The site on the bacterial protein ArsC is mostly loop, with nonpolar side chains and exposed backbone lying between charged residues. A binder has to cover the nonpolar patches without leaving the nearby polar groups buried and unpaired.

Target sequence: MINVLVLCTGNSARSVLGEALINHLGGGKWRAFSAGSNPTGKVNPLSLEVLAEKGLPTQGYRSKSWDEFARADAPKMDLVVTVCDNAAGEVCPVWPGHPAKVHMGFPDPAAAEGSHEARLAEFRKVYSMIEAKVKRLIELGPERAGEA

Starting minibinder, 73 residues: SRFERESREWISMIRELEENIRILMKQLEEMIKSGKASEKELKRQVKRIESRRKILGAYIKELKANIERYLNQ

Here is the predicted structure of the unmutated complex.
């Protein structure tokens, strides 16, 4: 089992989509989790809406602090993936197991303005970008994750 | 031995957490000196330091428990 922690600032959009996509595409060989450096406390409803449109589970996601994964009793990660530039630039916790760290930055879909439809379209776009990177990551494996 | 391996792992984590906290404290000093950080940003940095110190304390507790188990076997 390859354990992956997907990080973003808020843990409400990109990191949730990344968690969902790795679990979906990982074929039972990858297990993803997500967390935030400054969590909002609520998963963006548009994240869940896009997941539902794609037929993926929408239950069980939480916006939560990355400190949960730094505790002595936390699961050991093989890989930590930052998906936004702010989280990549922050002083992250010391992770049990000293996982490899990789950055895969994506635009913030929550920054989109306008109608519900316009905002949802941005989430769909970012979902597709993350999907492509996750497929590449899984093809390469955790040791070559930096090449994805 | 198991005692040595586990103790080394916890000591390594403790040392890295101490350095991690030192870096955060240095950043807090720089934020204060610059005068550019908002009240909210300063409070967030302090809270981050507090959280890392709590995690450090938990690792020290684990090391202590491991030593006690070894001495009482």
């Amino acid at each position: 089992m390859i354990n992956v922690l997907v990080l973003c600032t808020g843990n409400s959009a990109r990191s949730v989509l990344g968690e969902a996509l790795i679990n979906h595409l990982g074929g039972g060989k990858w297990r993803a989790f997500s967390a935030g450096s400054n969590p909002t406390g609520k998963v963006n409803p548009l994240s869940l809406e896009v997941l539902a449109e794609k037929g993926l589970p929408t239950q069980g996601y939480r916006s939560k602090s990355w400190d949960e994964f730094a505790r002595a009793d936390a699961p050991k990660m093989d890989l930590v993936v930052t998906v936004c530039d702010n989280a990549a630039g922050e002083v992250c916790p010391v992770w049990p197991g000293h996982p490899a760290k990789v950055h895969m930055g994506f635009p913030d879909p929550a920054a989109a303005e306008g109608s519900h439809e316009a905002r949802l379209a941005e989430f769909r776009k970012v979902y597709s970008m993350i999907e492509a990177k996750v497929k590449r990551l899984i093809e390469l494996g955790p040791e070559r994750a930096g090449e994805a | 031995s198991r005692f040595e391996r586990e103790s080394r792992e916890w000591i390594s984590m403790i040392r890295e957490l101490e350095e991690n906290i030192r870096i955060l404290m240095k950043q807090l000093e720089e934020m204060i000196k610059s005068g550019k950080a908002s009240e909210k940003e300063l409070k967030r940095q302090v809270k981050r330091i507090e959280s890392r110190r709590k995690i450090l304390g938990a690792y020290i507790k684990e090391l202590k428990a491991n030593i006690e188990r070894y001495l009482n076997q």

All structures and shifts in binding described here come from computation, not experiment.

At the start, the binder's first helix lies along the target loop from V91 to H98. Its second helix reaches target N38 and E90 and the stretch from D67 to A72.

## Design 1: positions 9 and 59

Changing E to D at position 9 and Y to K at position 59 gives a design that is far inferior by the score. Binder E9 forms a salt bridge with target K76, while Y59 hydrogen-bonds to the backbone of target A70 and rests against R71 and A72. The variant cannot be placed reliably. A lysine may be a poor substitute for the ring, especially beside a positive arginine.

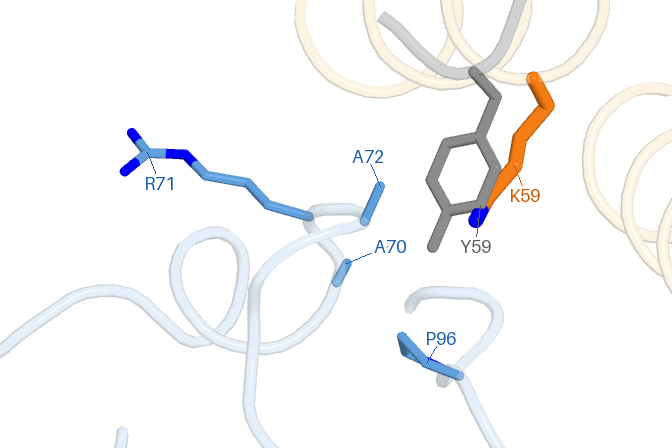
Y to K at position 59 near target A70, R71 and A72, with the old side chain gray, the new one orange and the target blue. Here and below, any dashes link polar atoms that lie close in one sampled model; the text counts only contacts that most of the models share.

## Design 2: positions 12 and 16

With S to T at position 12 and E to L at position 16, the binder is predicted to bind much more weakly. Its S12 only grazes target H98, but E16 hydrogen-bonds to that histidine and contacts V94. Leucine's side chain cannot make such a bond, which may matter, though the new binding mode is too uncertain to tell.

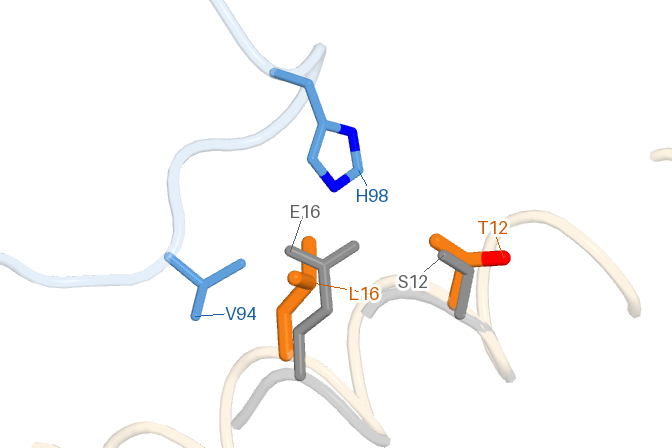
S to T at position 12 and E to L at position 16, overlaid on the earlier pose near target V94 and H98.

## Design 3: positions 20 and 44

N to D at position 20 plus R to E at position 44 is expected to make a far weaker binder. In the starting binder, N20 hydrogen-bonds to the backbone of target C92, and R44 pairs with target E90. No dependable complex emerges. Either change could be responsible: aspartate lacks the amide's hydrogen bond donor, and glutamate replaces a salt bridge with like charges.

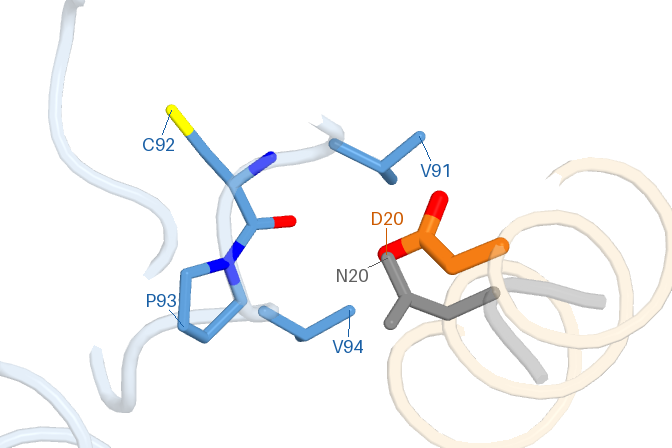
N to D at position 20 beside target V91, C92, P93 and V94.

## Design 4: positions 24 and 59

L to Y at position 24 and Y to R at position 59 leave the design far inferior by the score, with its placement unresolved. Binder L24 sits against target V91, where tyrosine may be too bulky. Arginine at 59 can donate hydrogen bonds, but it gives up the aromatic ring and brings positive charge toward target R71.

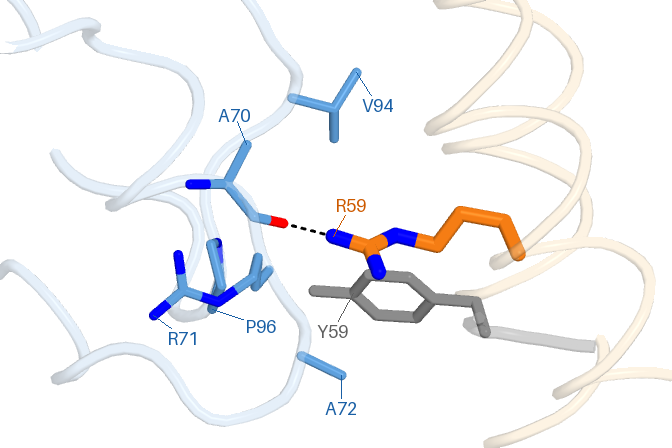
Y to R at position 59 near target A70, R71, A72 and V94.

## Design 5: positions 9 and 55

Combining E to D at position 9 with I to F at position 55 is predicted to tighten binding, and this becomes the best design so far. Binder I55 contacts target D67 and A70, and the larger F55 reaches R71 as well. D9 loses the salt bridge to target K76.

Elsewhere, binder W10 meets target A72 and Y59 gains a hydrogen bond to the V94 backbone, while E16 and N20 lose their hydrogen bonds. The broader ring is a plausible source of the gain, although it is not tested alone. Since D9 is tolerated here, the lysine becomes the likelier problem in design 1.

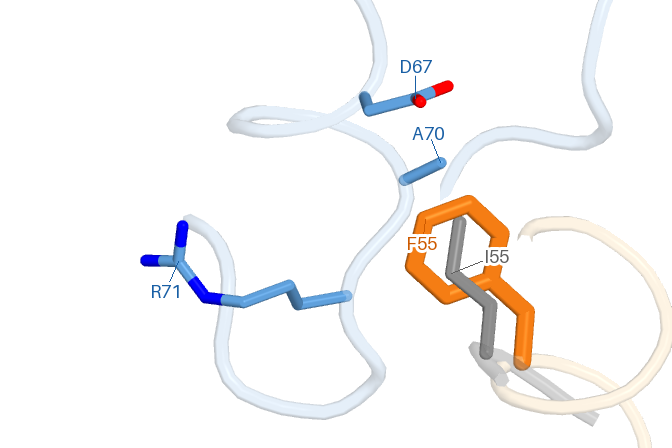
I to F at position 55 with target D67, A70 and R71.

## Design 6: positions 10 and 59

A much weaker binder is expected from W to L at position 10 and Y to F at position 59. Both original binder residues touch target A72, and Y59 hydrogen-bonds to the backbone at A70 and V94. The variant has no trustworthy docked structure. Phenylalanine keeps the ring but drops the hydroxyl, suggesting that the ring alone is insufficient, though losing tryptophan could also account for the result.

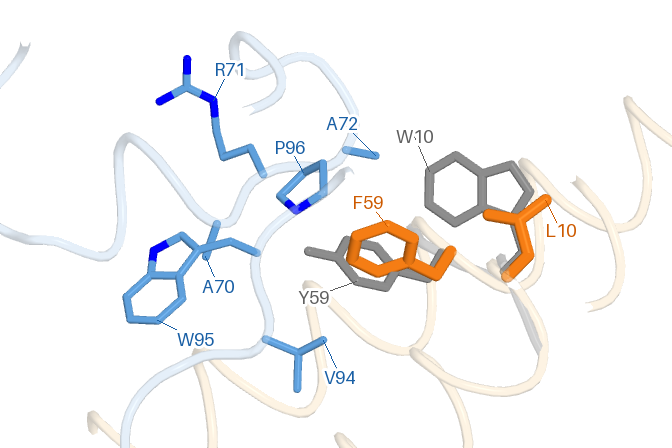
Y to F at position 59 and W to L at position 10 near target A70, A72 and V94.

## Design 7: positions 48 and 52

Replacing R with M at position 48 and R with N at position 52 is predicted to weaken binding greatly. Binder R48 only brushes target E90 and V91, whereas R52 hydrogen-bonds to the V91 backbone and lies against P93. The new arrangement is uncertain. Asparagine is probably too short to do the same job, and two positive charges disappear near an acidic part of the target.

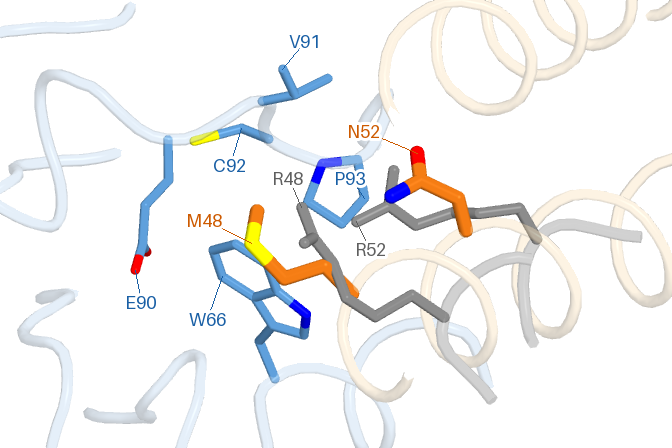
R to M at position 48 and R to N at position 52 near target E90, V91 and P93.

## Design 8: positions 17 and 20

L to V at position 17 with N to D at position 20 is inferior by the score. In the best design so far, these positions contact target V94 and V91 respectively, but the variant's contacts cannot be read with confidence. As in design 3, aspartate may fit badly against a loop of nonpolar side chains and backbone carbonyls.

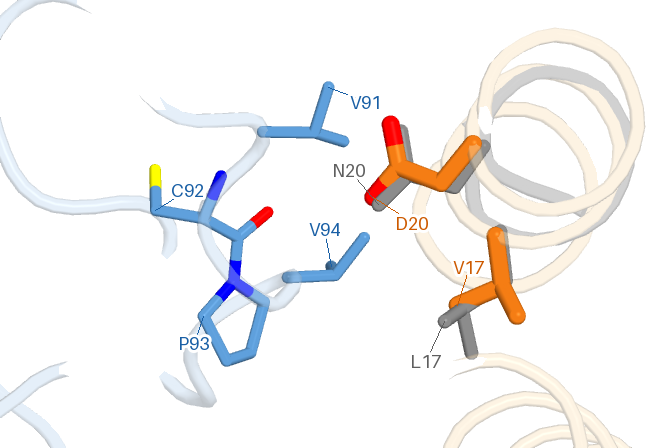
L to V at position 17 and N to D at position 20 beside target V91 through V94.

## Design 9: positions 16 and 24

After E to V at position 16 and L to M at position 24, predicted binding is far weaker and the docking is unreliable. Binder E16 and L24 lie against target V94 and V91. E16 already lacks its hydrogen bond to H98, so losing that bond is not the explanation. Position 16 may favor a polar tip, or methionine may fit less well than leucine.

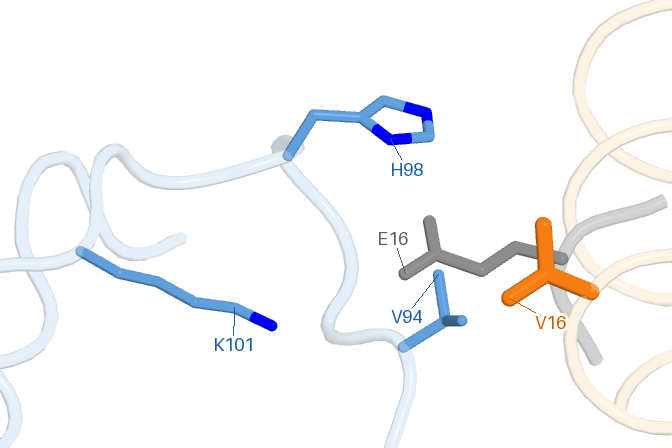
E to V at position 16 near target V94 and H98.

## Design 10: positions 17 and 20

The design with L to Y at position 17 and N to M at position 20 is expected to be a much weaker binder. Both changes put larger side chains against the target loop, where binder L17 meets V94 and N20 meets V91. Crowding is a reasonable guess, but there is no credible pose to confirm it.

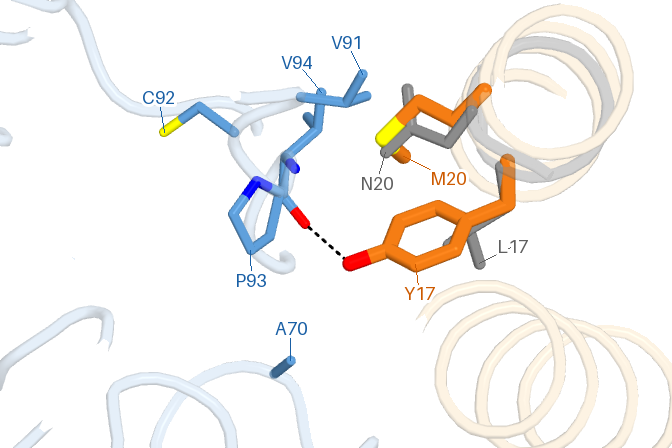
L to Y at position 17 and N to M at position 20 near target V91, C92 and V94.

## Design 11: positions 12 and 58

S to K at position 12 together with A to E at position 58 is superior by the score, and both are carried forward. The short originals hardly reach the target. Now binder K12 lies against target H98 and E58 hydrogen-bonds to the A72 backbone, while N20 regains its bond to C92. Longer side chains appear to extend the interface at both edges, and their separate contributions are unknown.

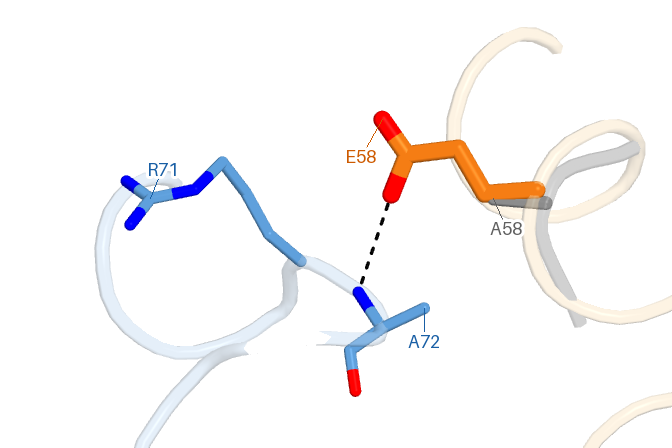
A to E at position 58 beside target R71 and A72.

## Design 12: positions 17 and 51

Changing L to E at position 17 and S to V at position 51 is predicted to weaken binding. Binder E17 still contacts target V94, but sets a charge against a nonpolar side chain. V51 touches target D67 without serine's hydrogen bond. Binder R52 gains a salt bridge to D67 and loses its bond to the V91 backbone. Both new side chains seem less suited to their neighbors.

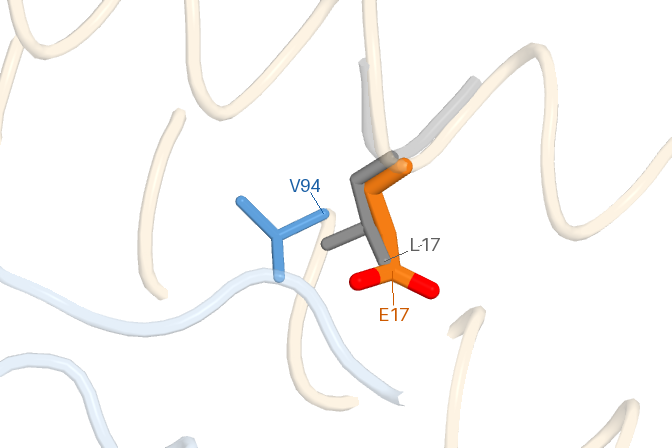
L to E at position 17 next to target V94.

## Design 13: positions 26 and 62

K to E at position 26 and E to K at position 62 leave predicted binding about the same, and neither is kept. Binder position 26 makes no lasting contact with either residue. K62 touches target A72 more fully than E62 does, with no evident benefit.

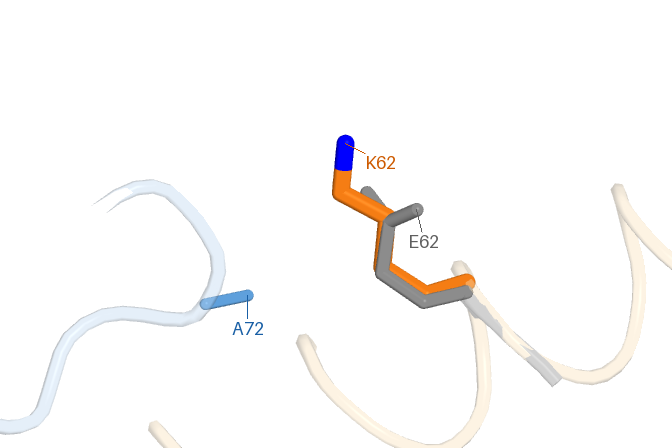
E to K at position 62 near target A72.

## Design 14: positions 16 and 33

With E to Q at position 16 and K to R at position 33, the design is about level by the score and is not retained. Binder Q16, like E16, only skims target V94 and H98, and position 33 stays out of steady contact. The negative charge at 16 appears dispensable.

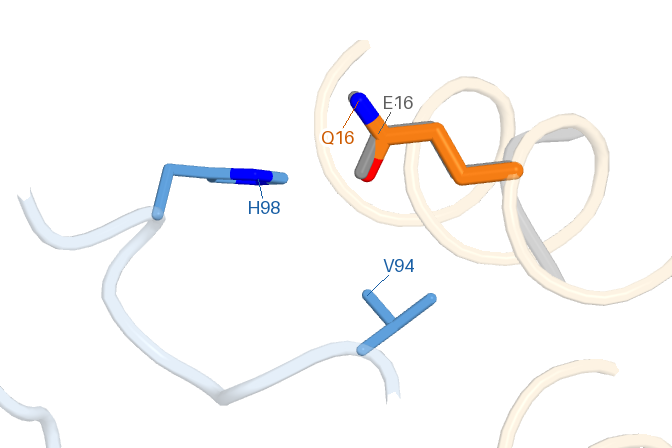
E to Q at position 16 near target V94 and H98.

## Design 15: positions 16 and 17

Pairing E to Q at position 16 with L to A at position 17 is expected to give a stronger binder, which becomes the best design so far. Binder A17 nearly gives up leucine's contact with target V94, and Q16 now settles against that valine. Binder M13 adds contact with target W95, N20 returns to V91, and D9 makes a backbone hydrogen bond with H98.

Glutamine brings no gain in design 14, which points to alanine or to the combination. A small residue at 17 may let the helix sit closer to the loop.

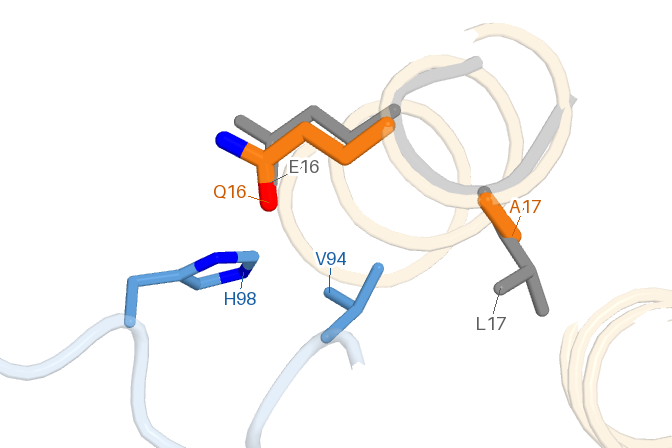
E to Q at position 16 and L to A at position 17 near target V94 and H98.

## Design 16: positions 20 and 58

N to I at position 20 and E to R at position 58 are together far inferior by the score, and the complex is poorly defined. Binder N20 and E58 hydrogen-bond to the target backbone at C92 and A72. Isoleucine cannot replace the first bond, and arginine probably disrupts the second while adding positive charge near target R71.

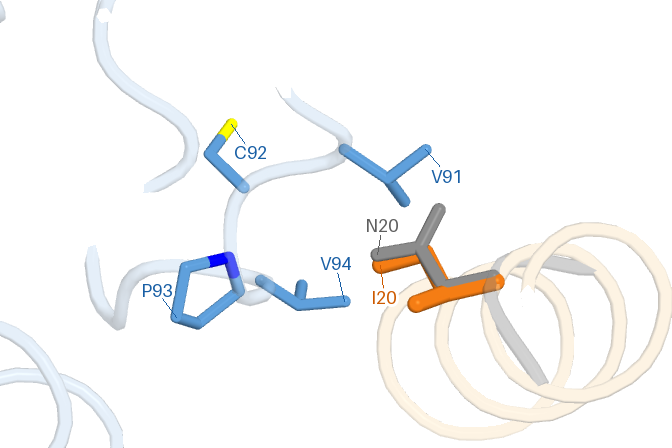
N to I at position 20, overlaid on the earlier pose beside target V91 through V94.

## Design 17: positions 55 and 59

The variant with F to D at position 55 and Y to M at position 59 is predicted to bind far more weakly, with no convincing placement. It removes both binder rings from the target's D67 to A72 stretch. Aspartate is likely repelled by target D67, and methionine cannot reproduce the hydrogen bonds of Y59 to A70 and V94.

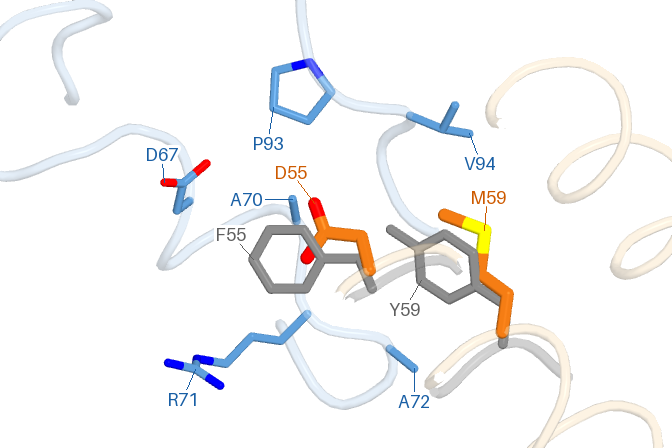
F to D at position 55 and Y to M at position 59 near target D67, A70, A72 and V94.

## The best design and what the site favors

Design 15 is the best overall, with a confidently modelled interface and much tighter predicted binding than the start. It carries D9, K12, Q16, A17, F55 and E58.

Final sequence: SRFERESRDWIKMIRQAEENIRILMKQLEEMIKSGKASEKELKRQVKRIESRRKFLGEYIKELKANIERYLNQ

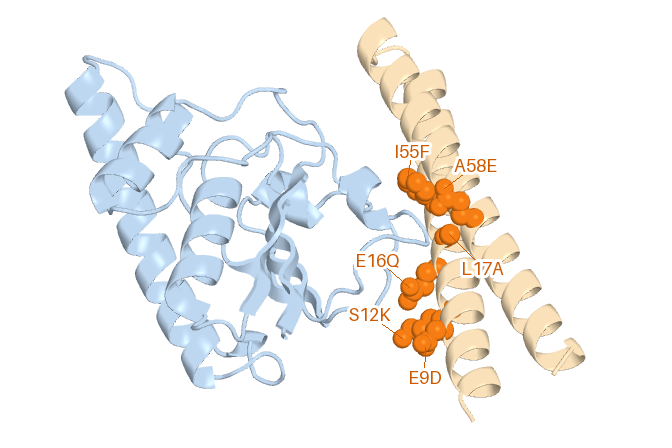
The whole final complex, with the target pale blue, the binder pale orange and the side chains that differ from the start as orange spheres.

The predictions favor a binder that combines nonpolar cover with hydrogen bonds to the target's loop backbone. On the first helix, binder M13 spans target V94, W95, P96 and H98, while W10 meets A72 and L24 meets V91. The favored pattern has a long side chain at 12, polar E or Q at 16, small alanine at 17, and a neutral amide at 20 to bond with the backbone of target C92.

On the second helix, the models favor arginines at 44, 48 and 52 facing target E90 and the backbone of V91 and C92, and serine at 51 to bond with D67. They also favor phenylalanine at 55 over target D67, A70 and R71, glutamate at 58 for the A72 backbone, and tyrosine at 59 to bridge A70 and V94.

Because changes come in pairs, individual assignments remain tentative. The predictions argue against replacing binder N20 or Y59, putting aliphatic residues at 16, adding bulk or charge at 17, or placing acids opposite target D67 and E90.